The starting design is a 92-residue helical minibinder against the bacterial protein XisI, and it sits mainly on a short target helix and the loops nearby. Nothing here comes from an assay: the structures and all effects on binding are a model's predictions.

Target: MDKLNQYQTIIQDLLLEHAKTKPAYGDIEVDVSFDAERHHYQIWHTGWLQKRWVHHCPMHFTIRNNKIWLLANSTEYDLAQELVEQGVPKQDIVLGFHPSYMRELSDYAVG

Starting design: MSKKEKLKEIKKELKELRKDVKKLIKEVPEEKKKRAKELYKSIDELIKNLNGPFKVVGKLMFKIHTKFMSLFPELQEETDEILEKIYNAYKQ

Co-folded model of the target and the binder:
């Protein structure tokens, strides 16, 4: 019962903390996007870096079947380990951007 | 074809991937250069260990895939093909 609420809170707090840091270069906005009904939790970077339009989601979590799915991480942070440090068991974390056979190669859950 | 022979051919593909990453290091934004160099080093390490225990090879494959998805998702198809070939060669 409280596992879903606990995981939602952990994810939101983690993303809000990361959102405090803007990229060092460019005119980039950092926004969080939380959909608590469908359980999608994202950070978005939008803006101009010199002559290139940046439209990018560097961090994306969802919650599915009482497990946290990491769908995107294009940052240097080990977001899965940050979840572990907040008390999420490794068996409740899925690296969703890996194919199933690759998930077998780690201590995180397969699905 | 034997596991050893399959891995020898896969090693050639890894060397081409490593060459592509080396070229990309020159082109990526400065903020990505350190991670791109780490990816290059990880591919090099996989090449050197490719005939070794799967415990070692598997961890390198996982690290490489994670870094590719972070840095160069546009190379996903090529990377996935090579890594899956390695997995299948060991599973056989």

The binder's third helix lies against target H98, M102 and L105, its fourth meets target Y101, M102 and E104, and binder R35 reaches target S74 and E76. Each variant is built on the best design so far, the parent, and compared with it. All replacements are in the binder.

H65L replaces a third-helix histidine that hydrogen-bonds to target H98 and rests against it and M102. Predicted binding moves downward. Leucine keeps both packing partners and adds target P99, but it cannot make the hydrogen bond, and the extra packing apparently does not compensate.

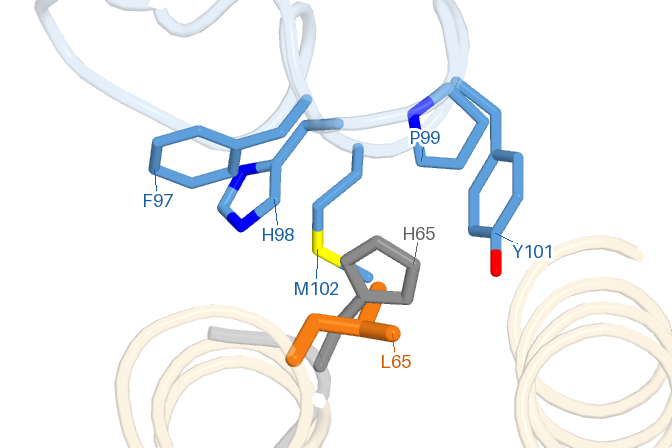
H65L beside target H98, P99 and M102, with the old side chain gray, the new one orange and target residues blue. Each close-up shows one of several predicted models, with close polar atoms joined by dashes; the text goes by what most predictions agree on, which may be fewer bonds.

L83I/Y87A alters the fourth helix, where L83 touches target M102, and Y87 lies against target Y101 and hydrogen-bonds to E104. Under this pair, modelled affinity drops sharply. The complex cannot be placed reliably. Losing the tyrosine's ring and hydroxyl is a plausible cause, though isoleucine may contribute.

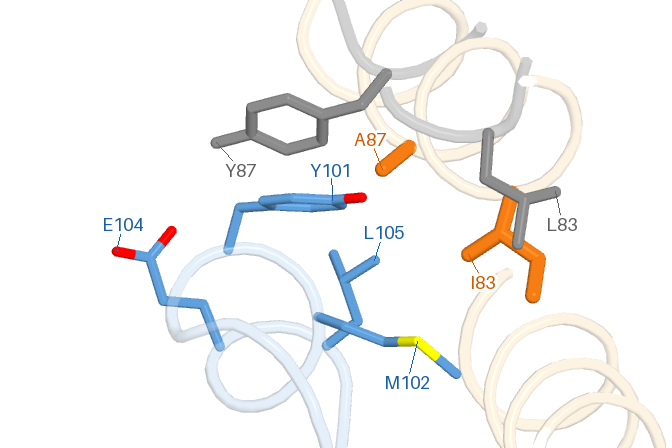
L83I/Y87A with target Y101, M102, E104 and L105.

F62L/E84K changes a phenylalanine set among target L95, H98, M102 and S106, and a glutamate that leans on target Y101, with a backbone hydrogen bond between them. Predicted recognition is better, and this becomes the parent. L62 trades target L95 for L105, while K84 keeps the glutamate's contacts. Leucine may fit the site more easily, or lysine may better suit the neighborhood of the acidic target E104; the two effects are not separated.

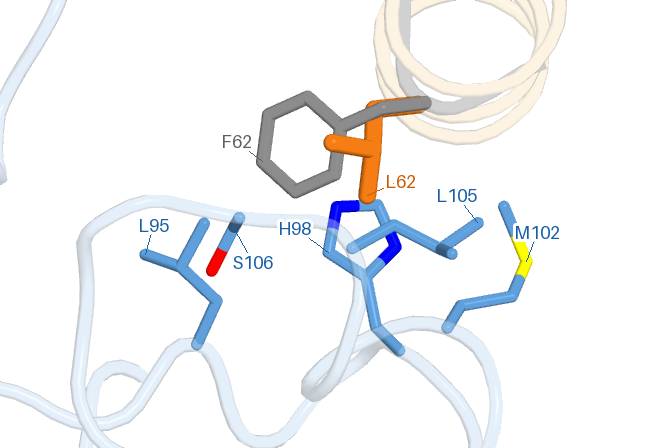
F62L amid target L95, H98, M102, L105 and S106.

M61L/H65M replaces a methionine that only grazes target Y101, M102 and L105, along with the histidine bonded to target H98. The computed result is parity, so the parent stays. M65 keeps the packing without the hydrogen bond, L61 settles against target M102 and L105, and binder D80 gains a hydrogen bond to target Y101. These gains may offset the lost bond.

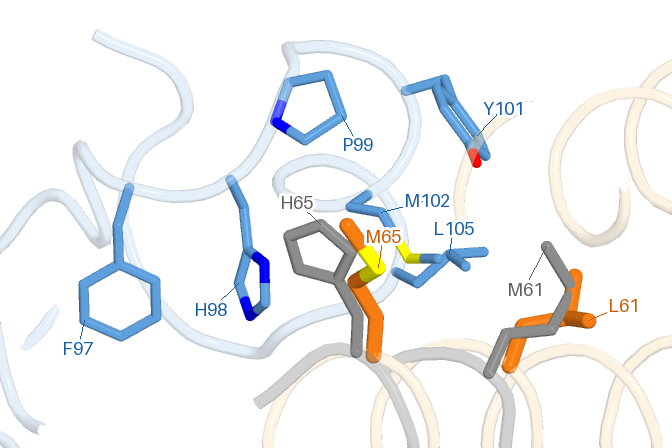
M61L/H65M near target H98, Y101, M102 and L105.

R35F/L62F swaps the second-helix arginine lying against target E76 and the leucine touching target H98, M102, L105 and S106. The model calls binding greatly weakened. F35 still touches target E76 but offers no complementary charge, and F62 regains target L95 while losing M102 and L105. Either could be costly.

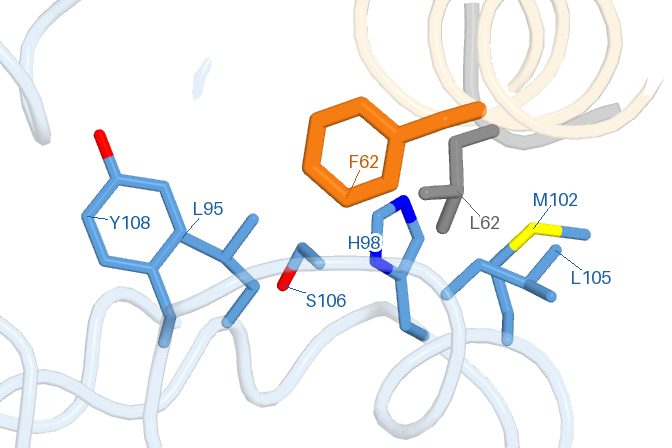
L62F with target L95, H98, M102, L105 and S106.

L62V/Y87L shrinks that same leucine and replaces the tyrosine that engages target Y101 and E104. Predicted binding heads steeply downward. No dependable arrangement of the complex emerges. This echoes the earlier loss of Y87 and suggests that the tyrosine matters, although again it is not changed alone.

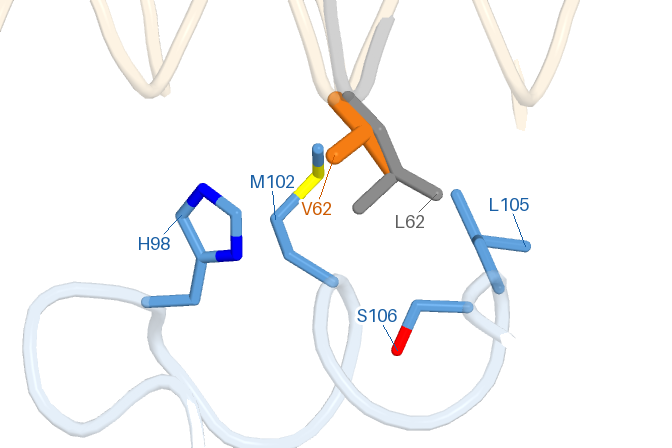
L62V facing target H98, M102, L105 and S106.

F54W/D80V enlarges a third-helix ring resting on target L105 and replaces a fourth-helix aspartate that skims target Y101. With this pair, expected affinity holds steady, and the parent is kept. Both new residues touch what the old ones did, so the larger ring seems to find nothing more to grip. Binder M69 closes on target F97, while Y87 loses its hydrogen bond to target E104.

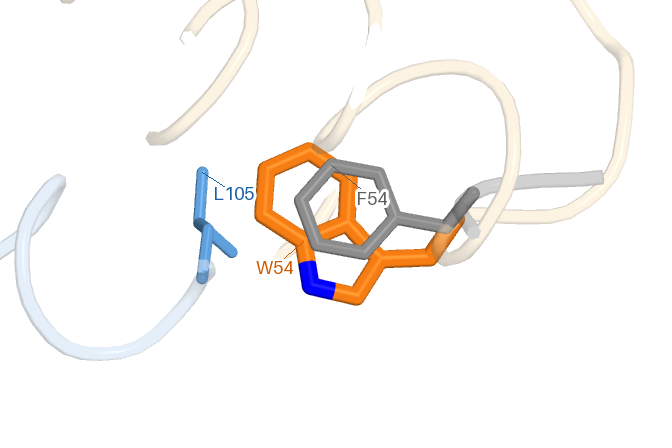
F54W next to target L105.

P29Y replaces a loop proline that just brushes target R52. Modelled recognition is far poorer. The binder's placement becomes uncertain, which so faint a contact does not explain. Proline's rigidity may help set the loop and the helices it connects.

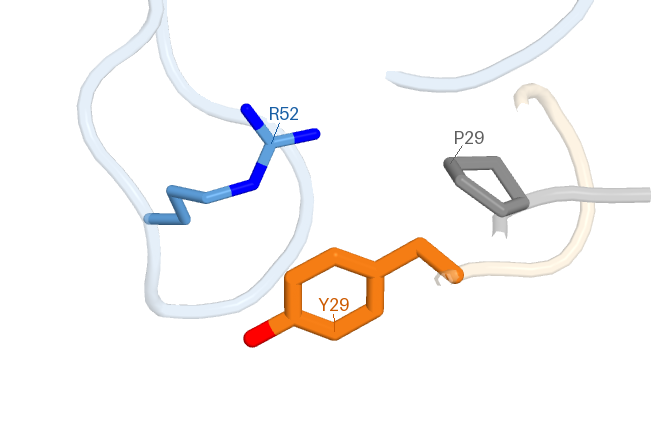
P29Y near target R52.

S70T/D80I puts branched side chains in place of a third-helix serine against target S74 and the aspartate at the edge of target Y101. Predicted binding comes out level, and neither is kept. T70 still touches target S74, and I80 reaches target P99. Binder R35 gains a salt bridge to target E76, but binder E38 also approaches that glutamate, so attraction and repulsion may cancel.

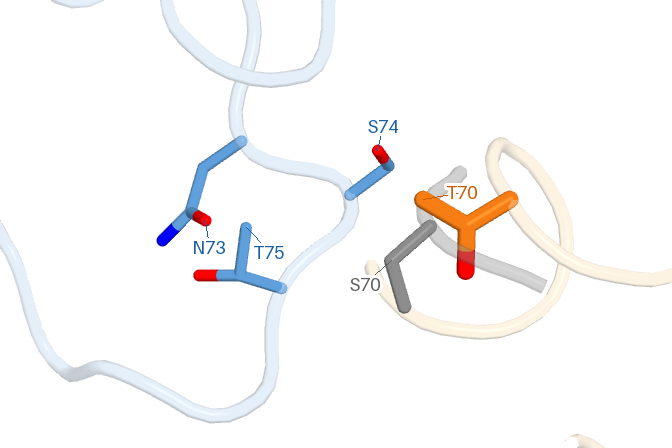
S70T beside target N73, S74 and T75.

L62Y/K84V replaces the leucine between target H98 and L105 and the lysine alongside target Y101. The computed verdict is much weaker binding. There is no trustworthy complex to inspect. Tyrosine may crowd the site, and valine is a poor helix former, so both are suspects.

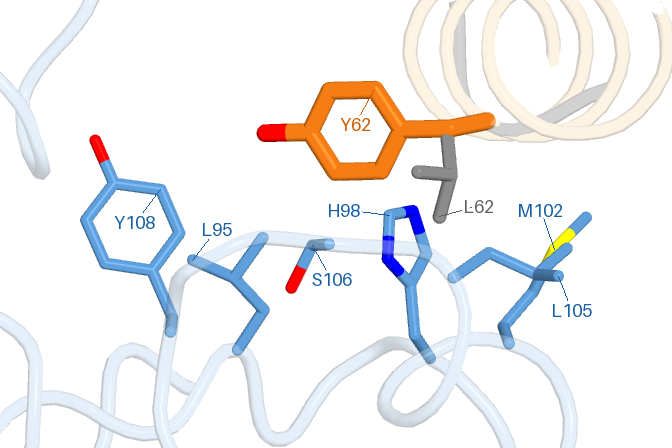
L62Y with target L95, H98, M102, L105 and S106.

K84W changes only that lysine, with its packing and backbone hydrogen bond to target Y101. The predicted direction for binding is down. Tryptophan keeps both interactions, so the contacts give no explanation. Perhaps the position prefers a flexible or positive side chain.

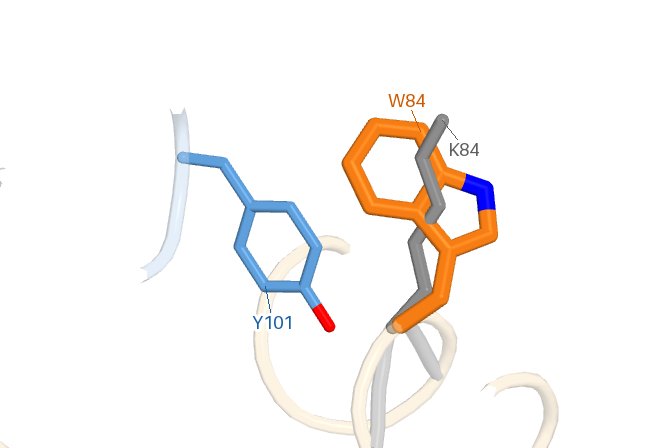
K84W against target Y101.

L62F/S70P exchanges the leucine touching target H98, M102, L105 and S106, and the serine on target S74. Here modelled affinity falls a long way. F62 again gives up target L105 for L95, and P70 still touches target S74. Proline lacks the backbone NH that a helix uses and may distort this one, so phenylalanine cannot be assigned the whole loss.

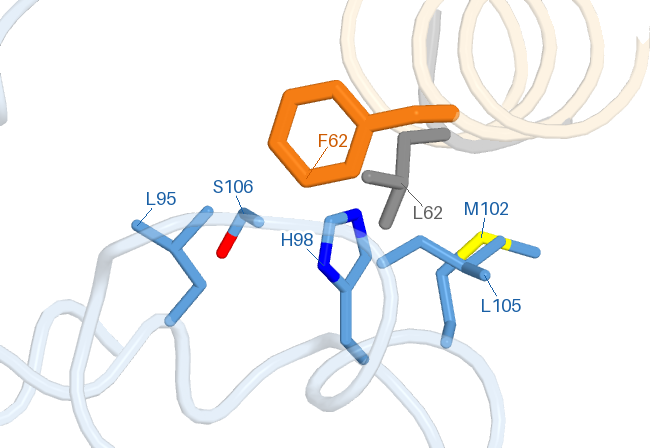
L62F among target L95, H98, M102, L105 and S106.

L62V/H65I replaces two neighbors that both touch target H98 and M102, the histidine also hydrogen-bonding to H98. Recognition is predicted to be poorer. V62 holds target M102 and L105 but no longer reaches H98 or S106, and I65 packs without the hydrogen bond. That loosened hold on target H98 probably outweighs new bonds from binder D80 to target Y101.

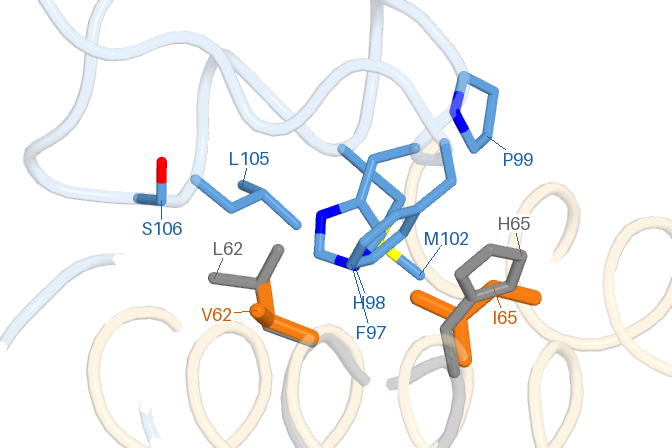
L62V/H65I with target H98, M102, L105 and S106.

F54L trims the ring that rests on target L105. The computed result is a gain in binding, making this the parent. Leucine keeps the contact, and binder E31 forms a salt bridge with target R52 elsewhere. Since tryptophan brought no gain when paired with D80V, a compact side chain may let the binder seat more comfortably.

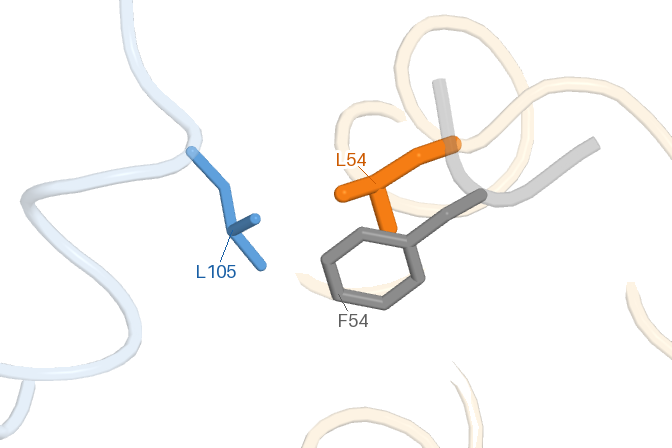
F54L beside target L105.

M69S shortens a third-helix methionine that by now only glances off target F97. The model calls binding unchanged, and methionine stays. Serine makes no consistent contact with the target, which suggests that this position contributes little.

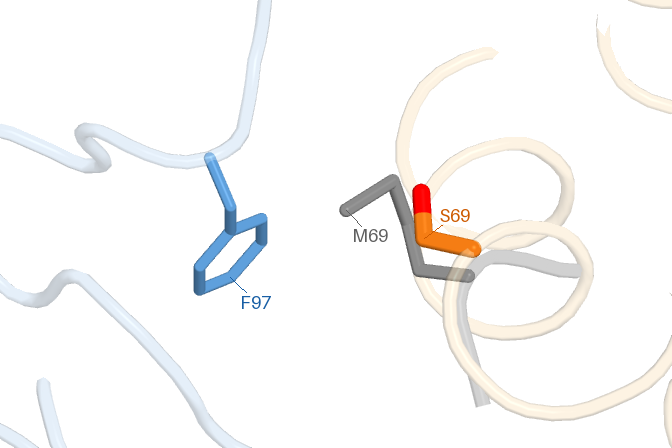
M69S near target F97.

S70A/L83F replaces the serine against target S74 and the leucine against target M102. Predicted binding moves upward, and both are carried forward. A70 keeps its contact, F83 spans target Y101 and M102, and binder D80 hydrogen-bonds to target Y101. The ring probably fills out this patch and alanine may steady the third helix, but neither is tested alone.

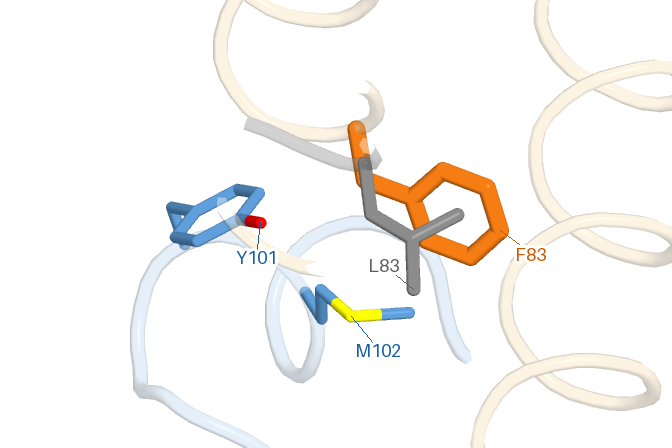
L83F with target Y101 and M102.

That variant, F54L/F62L/S70A/L83F/E84K relative to the start, is the best overall. It is predicted to bind far better than the starting design, with a confidently modelled interface.

Final design: MSKKEKLKEIKKELKELRKDVKKLIKEVPEEKKKRAKELYKSIDELIKNLNGPLKVVGKLMLKIHTKFMALFPELQEETDEIFKKIYNAYKQ

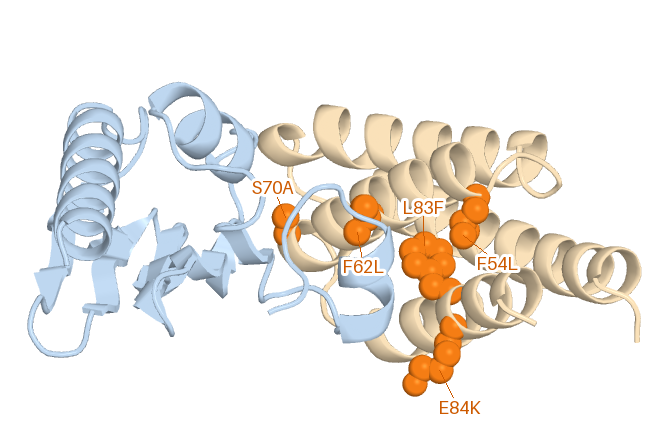
The whole final complex, with the target pale blue, the binder pale orange and side chains that differ from the start as orange spheres.

For this target, the predictions favor a hydrophobic face over target Y101, M102 and L105, edged with hydrogen bonds. On the binder, that means leucine at 54 and 62 and phenylalanine at 83, with tyrosine at 87 to cover target Y101 and L105 and bond to E104. Binder H65 and T66 supply hydrogen bonds to target H98, K84 and D80 hold target Y101, a small residue at 70 sits on target S74, and R35 pairs with target E76. Binder positions 69 and 80 appear tolerant.

The single replacements predicted to hurt are P29Y, H65L and K84W. Evidence from pairs also argues against removing Y87 or R35, putting valine or an aromatic ring at 62, and placing proline at 70.